# Interface mutations in a minibinder against a hemerythrin-like protein

The target was a hemerythrin-like domain-containing protein from Clostridium.

Target sequence: MNIDNLMREHKGIFEEINYINESINNKKFESDLLDITTHINKLAGKLKIHLSSEDKFLYPNLLNGDDNKLKNLANSYINEMGGISDTFTNYKNKFNTKSKIMSEGNEVFISETKKILVAIEKRISKEESELYKLIG

Starting binder sequence: MKLTKEEKKRLIKREILRIAEANMEAIKEDFADYVNLLKENGEASEESIKKAAREFFGEAIDDLIKQLKEV

In silico complex, binder last:
């Protein structure tokens, strides 16, 4: 199975994560809330397609194959990613517009953003180092 | 001169539209990759591509409509 597209999608996701992290670590982010929400929504769209590609094509292909190590990894990642997907959906619903961020408050926004971005980044990095390395 | 309520609403709507455009631009290459995966798996059809487009771009449109209604 060709994973080059999935790896390119990982890079796009990392770029958005890095942008958002830099923005929330900058004490002036309040003046750029529309810019930050733009990148949160870009991340949301990229993540949705990426996870859909894995759920529909990558993981079923591995589960139907003959390699028990790859099957076990695929099952583990399916379960873990389901939790991350749900958590991100809740995050997006709370923070994907300027007015929502202002309503929830800056401290809550920054704290929850750091948590979800770390979770996504760790999961994708683990996927590259453990699973994609074995496939490609 | 201070902006009227209607001028402020128009500026906010314009920024919301810009965000929706950026979302669609950000995922169009990823969507093309998804269509290639459909083709590689023998699942590419006009109906399956339309379904995927509605799924991935439709959320951006729904978010845009919701935000515009709140202005």
């Amino acid at each position: 199975m060709n994973i080059d597209n999935l790896m390119r999608e990982h890079k796009g996701i990392f770029e958005e994560i890095n942008y958002i992290n830099e923005s929330i670590n900058n004490k002036k982010f309040e003046s750029d809330l529309l810019d930050i929400t733009t990148h949160i929504n870009k991340l949301a769209g990229k993540l949705k397609i990426h996870l859909s590609s894995e759920d529909k094509f990558l993981y079923p292909n591995l589960l139907n194959g003959d390699d028990n190590k790859l099957k076990n990894l695929a099952n583990s990642y399916i379960n873990e990613m389901g939790g991350i997907s749900d958590t991100f959906t809740n995050y997006k619903n709370k923070f994907n517009t300027k007015s929502k961020i202002m309503s929830e408050g800056n401290e809550v926004f920054i704290s929850e953003t750091k948590k979800i971005l770390v979770a996504i980044e760790k999961r994708i990095s683990k996927e590259e180092s453990e699973l994609y390395k074995l496939i490609g | 001169m201070k902006l009227t309520k209607e001028e402020k609403k128009r500026l906010i709507k314009r920024e919301i539209l810009r965000i929706a455009e950026a979302n669609m631009e950000a995922i169009k290459e990823d969507f093309a990759d998804y269509v290639n995966l459909l083709k590689e798996n023998g699942e590419a059809s006009e109906e399956s591509i339309k379904k995927a487009a509605r799924e991935f771009f439709g959320e951006a449109i729904d978010d845009l409509i919701k935000q515009l209604k709140e202005v």

All structures and binding effects described here were computed predictions, and none was measured.

## The second helix and the early turns of the first

Arg14Ala/Lys66Asp probably improved binding, and this variant became the reference. On the binder's second helix, Lys66 had sat near target Lys100, whereas Asp66 grazed target Asn96 and Thr97. Relief of charge repulsion may have helped, but its effect was not separated from that of Arg14Ala. Position 14 had no persistent contact in either form, although nearby binder Arg18 gained salt bridges to target Asp32 and Asp35.

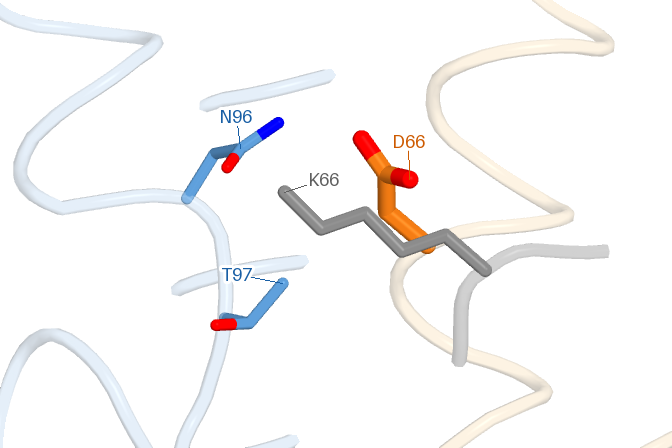
Lys66Asp beside target Asn96 and Thr97, with the earlier binder overlaid on the new pose (old side chain gray, new orange, target residues blue). The close-ups each come from a single predicted structure, whose polar contacts are dashed; the text follows the consensus of the predictions, so the two can differ.

When Leu37Gln/Gln67Met/Glu70Asn was introduced, the predicted complex was much weaker. Binder Gln67 had hydrogen-bonded to target Thr37, Thr38 and Asn41, a role that methionine's nonpolar side chain could not fill. Binder Glu70 had bonded along target Thr97 to Ser99, whereas Asn70 only brushed Ser99. Position 37 still lay against target Phe57, so the lost hydrogen bonds offered one plausible explanation.

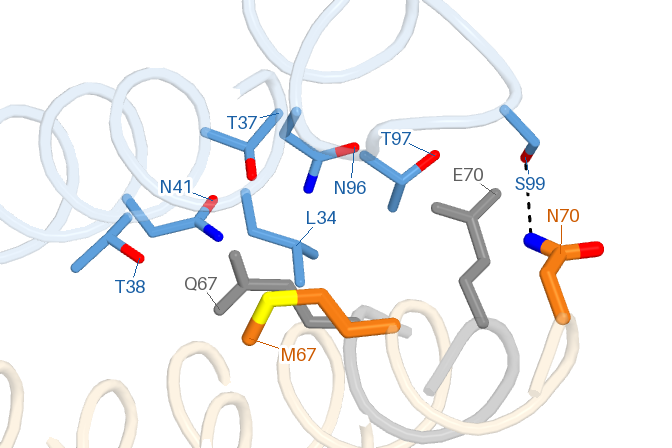
Gln67Met/Glu70Asn near target Thr37, Thr38, Asn41, Thr97 and Ser99.

Bearing Ile19Asn/Lys39Glu, the binder was predicted to bind far less strongly. On its first helix, the hydrophobic contact of Ile19 with target Leu34 gave way to a hydrogen bond from Asn19 to target Thr38. Binder Ile16 took up contact with that leucine, and the Arg18 salt bridges disappeared. Neither residue at position 39 engaged the target consistently.

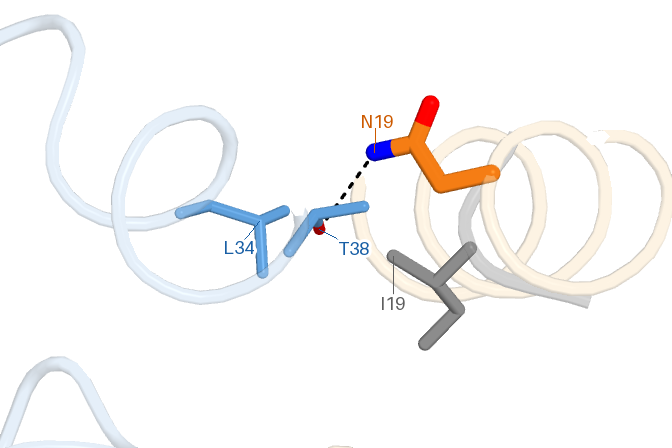
Ile19Asn beside target Leu34 and Thr38.

## The acidic side chains and their neighbours

Glu29Lys/Asp66Tyr probably impaired binding severely, and no reliable bound arrangement emerged. Binder Glu29 had formed a salt bridge with target Arg8, which lysine would be expected to repel. The simultaneous addition of a bulky ring near target Asn96 and Thr97 left the cause unresolved.

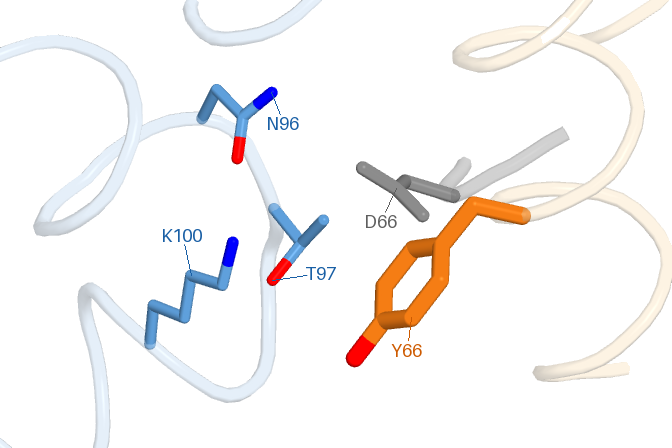
Asp66Tyr overlaid on the reference pose, near target Asn96, Thr97 and Lys100.

With Asp33Ile/Asp63Gly, the modelled complex was far weaker and its geometry uncertain. Binder Asp33 had paired with target Arg8, and binder Asp63 with target Lys92. Neither replacement could form a salt bridge, and glycine may also have destabilized the second helix.

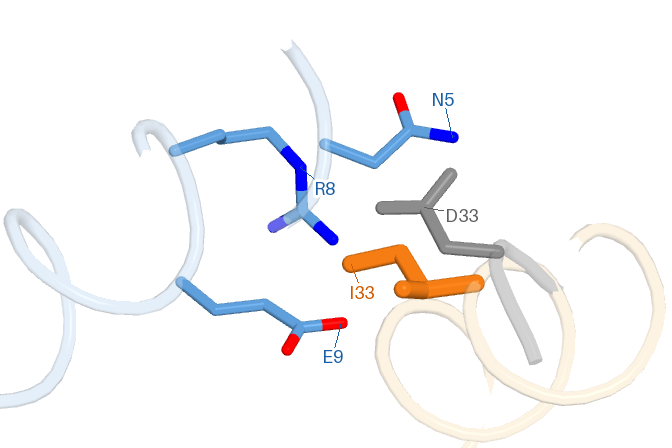
Asp33Ile overlaid on the reference pose, near target Asn5, Arg8 and Glu9.

Carrying Ile19Glu/Asp30Leu, the binder was expected to bind much less strongly and could not be placed with confidence. Glu19 put a charge where isoleucine had met target Leu34. Leu30 removed an acid close to target Glu9, but also gave up the salt bridge to target Lys46. Either change could have been costly.

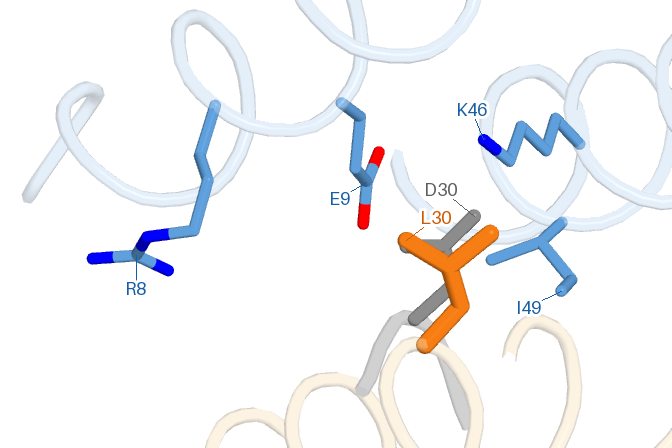
Asp30Leu among target Arg8, Glu9, Lys46 and Ile49.

Glu29Asp/Glu59Tyr probably caused a large loss of binding. The shorter Asp29 no longer held target Arg8. Binder Tyr59 lay against target Ala44, Gly45, Lys48 and Lys92, but lacked the salt bridges that Glu59 had made to those lysines. The added packing apparently did not compensate for the lost charge pairing.

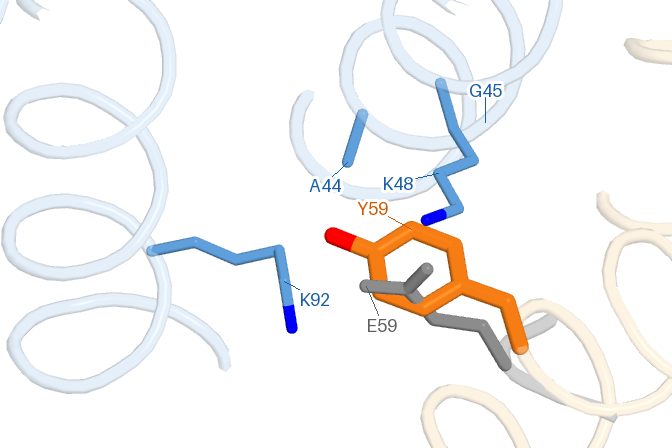
Glu59Tyr beside target Ala44, Gly45, Lys48 and Lys92.

When Ile19Trp/Ala26Gln was introduced, the computed complex was much weaker, with no well-defined pose. Binder Ala26 had rested against target Lys42, with a backbone hydrogen bond to target Lys46, while Ile19 had touched target Leu34. Larger side chains at these sites may have crowded the first helix away from the target.

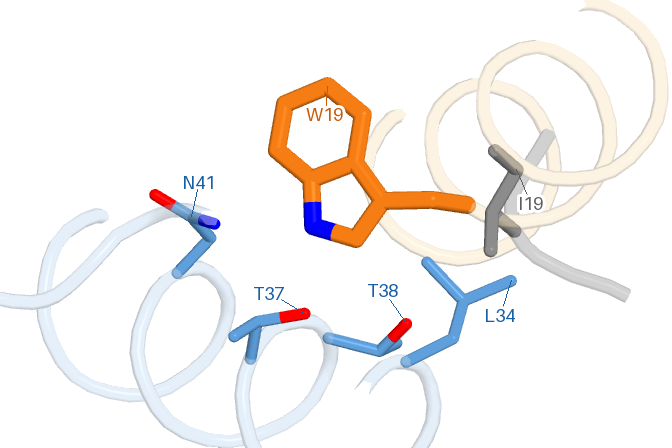
Ile19Trp near target Leu34, Thr37, Thr38 and Asn41.

## The binder's C-terminal end and the middle of the interface

Bearing Ala26Ser/Glu70Asp, the binder had about the same predicted affinity, and the reference was kept. Serine, which is small, preserved alanine's contacts with target Lys42 and Lys46. Binder Asp70 lost target Thr97 but still hydrogen-bonded to the backbone of target Lys98 and Ser99, suggesting that a shorter carboxylate was sufficient.

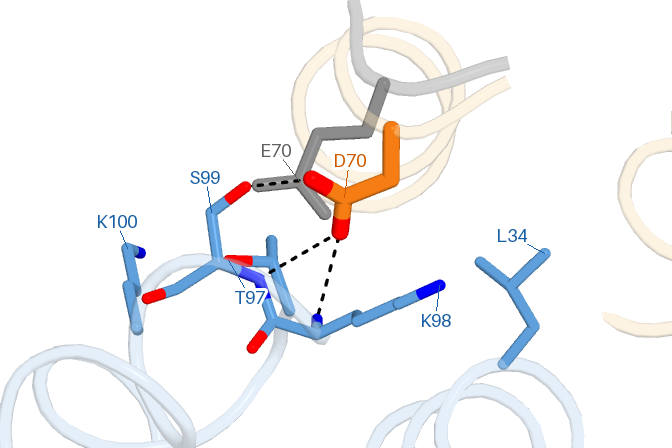
Glu70Asp beside target Thr97, Lys98, Ser99 and Lys100.

Glu59Gln/Glu70Trp probably weakened binding greatly, and the binder's position could not be established. Gln59 lacked the charge that had paired with target Lys48 and Lys92. Trp70 lacked the carboxylate suited to accepting hydrogen bonds around target Ser99. The two effects could not be separated.

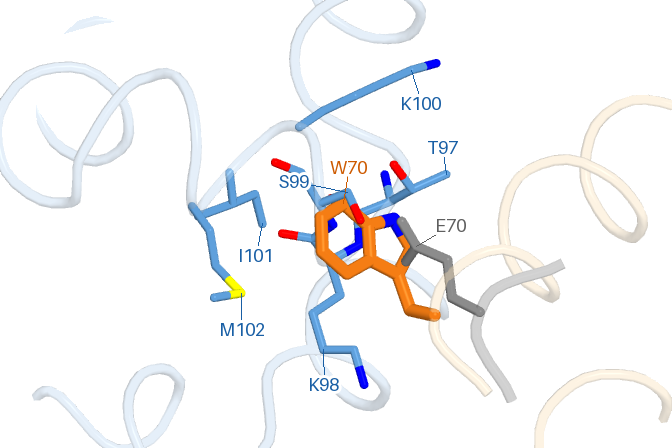
Glu70Trp overlaid on the reference pose, beside target Thr97 through Met102.

## Both ends of the first helix

When Ile19Asn/Leu38Met/Lys39Glu was introduced, the predicted complex was tighter, and this variant became the reference. Binder Asn19 again hydrogen-bonded to target Thr38, Ile16 met target Leu34, and the Arg18 salt bridges were lost. Only Leu38Met distinguished this variant from the much poorer Ile19Asn/Lys39Glu, so it accounted for the recovery in this background. Flexible methionine may have fitted target Phe57 better, but leucine had also touched that ring, and the contacts did not explain so large a difference.

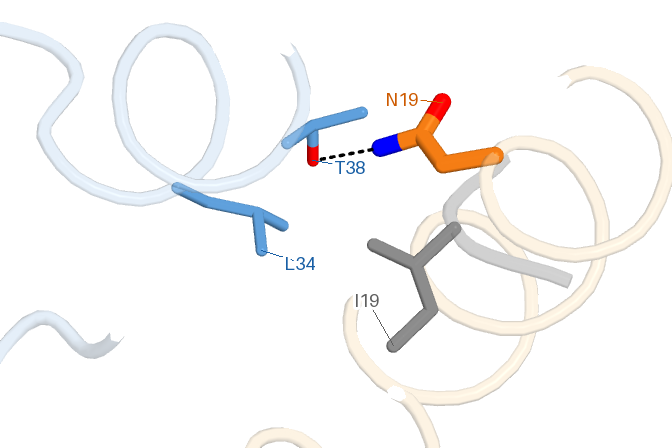
Ile19Asn with target Leu34 and Thr38.

With Glu15Trp/Ile16Trp, the binder was predicted to bind less strongly. Trp15 kept contact with target Leu34 and removed a negative charge near target Asp32, but Trp16 lost isoleucine's hold on that leucine. Binder Asn19 and Asn23 also lost packing against target Thr38 and Lys42, respectively, suggesting that the large rings disturbed the seating of the helix.

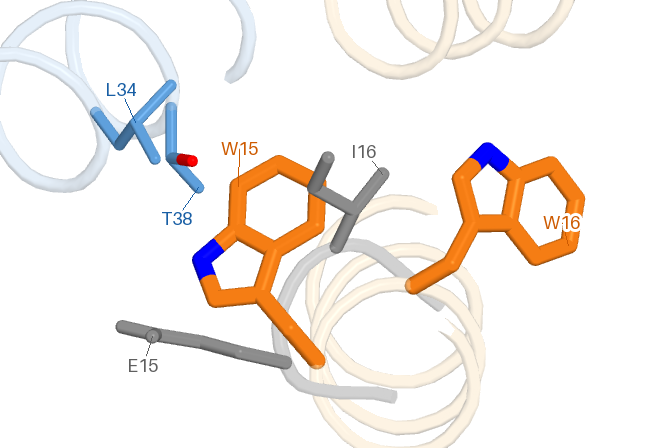
Glu15Trp/Ile16Trp near target Leu34 and Thr38.

## The target's N-terminal region and the Phe57 patch

Ile27Met/Asp33Tyr probably made little difference to binding and was not retained. Binder Met27 lay against target Gly45 and Ile49, where isoleucine had only skimmed Ile49. Binder Tyr33 gave up the salt bridge to target Arg8, instead contacting target Asn5 and Leu6 and hydrogen-bonding to the Asn2 backbone. Binder Glu29 and Asp30 paired with the arginine, while Tyr34 lost target Ile49, so gains and losses may have balanced.

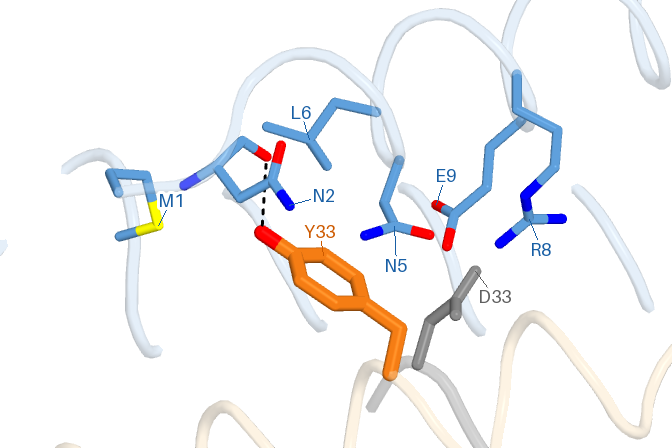
Asp33Tyr among target Asn2, Asn5, Leu6, Arg8 and Glu9.

When Asp33Tyr/Asp66Gln was introduced, the modelled complex was tighter, and both mutations entered the reference. Binder Tyr33 rested on target Asn5, Arg8 and Glu9, plausibly adding surface contact while relieving repulsion from Glu9. Gln66 made no lasting contact. The binder also shifted, bringing its Glu15 against target Thr97 and the Lys98 backbone, and its Asn19 against target Thr37. Because Asp33Tyr was never tested alone, the gain could not be assigned to it.

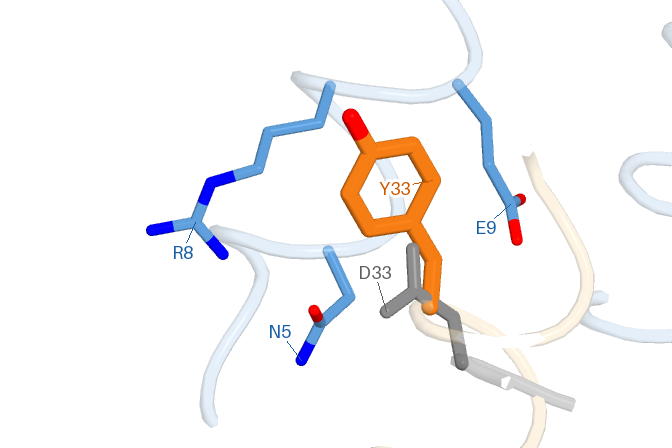
Asp33Tyr beside target Asn5, Arg8 and Glu9.

Bearing Ile12Gln/Glu15Leu/Tyr34Met, the binder had a far lower predicted affinity. Gln12 lost a marginal contact with target Ser99. Leu15 lost the hydrogen bond to the target's Lys98 backbone and scarcely reached target Leu34. Binder Tyr34 had spanned target Ser52, Ser53 and Phe57, whereas Met34 met Ile49 and Ser52. The pose shifted, possibly because the helix had loosened at both sites.

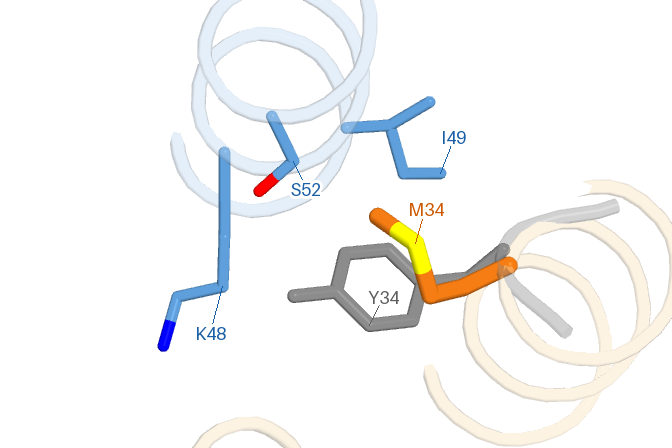
Tyr34Met near target Lys48, Ile49 and Ser52, with the earlier binder overlaid on the new pose.

Asn19Glu/Leu37Gln/Met38Leu probably reduced binding sharply, and the model gave no dependable pose. Binder Asn19 had hydrogen-bonded to the backbone of target Thr38 and Asn96, and glutamate lacked its donor amide. Gln37 placed a polar group where leucine had covered target Asn5, Ser53 and Phe57, while Leu38 reversed the earlier favorable change. Any of these may have contributed.

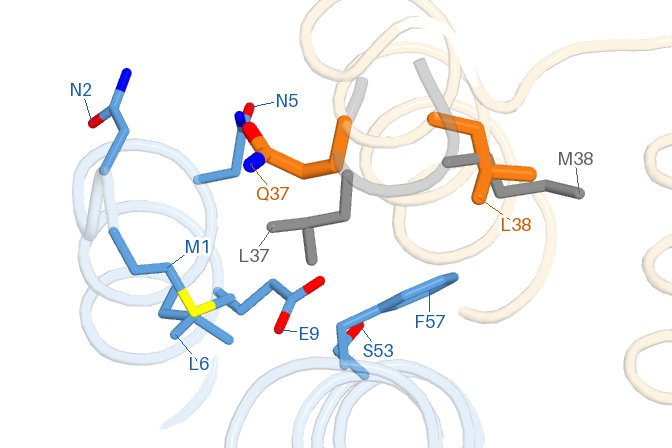
Leu37Gln/Met38Leu overlaid on the reference pose, near target Asn5, Ser53 and Phe57.

With Asp30Ser/Leu37Asn, the predicted complex was much weaker. Binder Ser30 still touched target Ile49 but could not form a salt bridge to target Lys46, and binder Glu29 lost its bridge to the same lysine. Binder Asn37 kept target Phe57 but no longer reached Asn5 or Ser53. Both lost charge pairing and reduced packing were plausible causes.

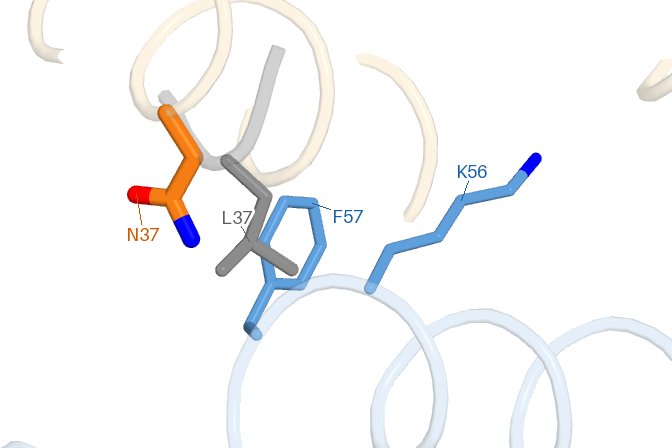
Leu37Asn beside target Lys56 and Phe57, with the earlier binder overlaid on the new pose.

## The whole interface

The best design was the variant that introduced Asp33Tyr/Asp66Gln. It differed from the start by Arg14Ala/Ile19Asn/Asp33Tyr/Leu38Met/Lys39Glu/Lys66Gln and was predicted to bind far better, with a confidently modelled interface.

Final binder sequence: MKLTKEEKKRLIKAEILRNAEANMEAIKEDFAYYVNLMEENGEASEESIKKAAREFFGEAIDDLIQQLKEV

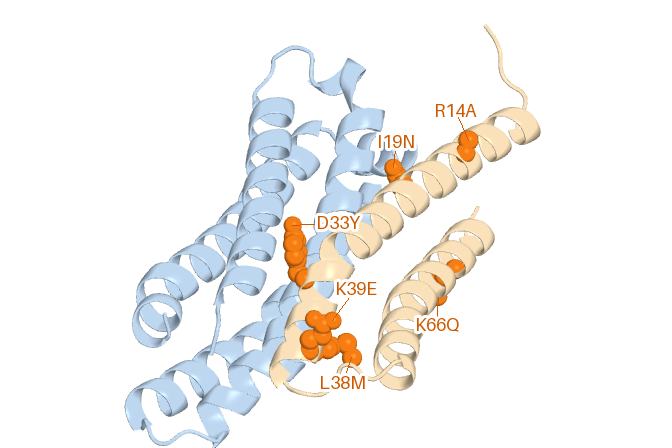
The final complex, with the target pale blue, the binder pale orange and side chains that differ from the start as orange spheres.

Overall, the predictions favored acidic binder residues facing the target's lysines: Glu29 and Asp30 at Lys46, Glu59 at Lys48, and Asp63 at Lys92. They also favored aromatic and hydrophobic cover of target Phe57 by binder Tyr34, Leu37 and Met38. Hydrogen-bonding side chains suited binder positions 15 and 67, a small residue suited 26, and either acid was tolerated at 70. Two preferences depended on context, since Asn19 was favored only alongside Met38, and Tyr33 only alongside Gln66.

The predictions disfavored variants that removed the lysine-facing acids, made position 37 polar, replaced the carboxylate at 70, or put tryptophan at 15, 16 or 19 or glutamate at 19. These mutations were tested in combination, so their individual costs remained inferences.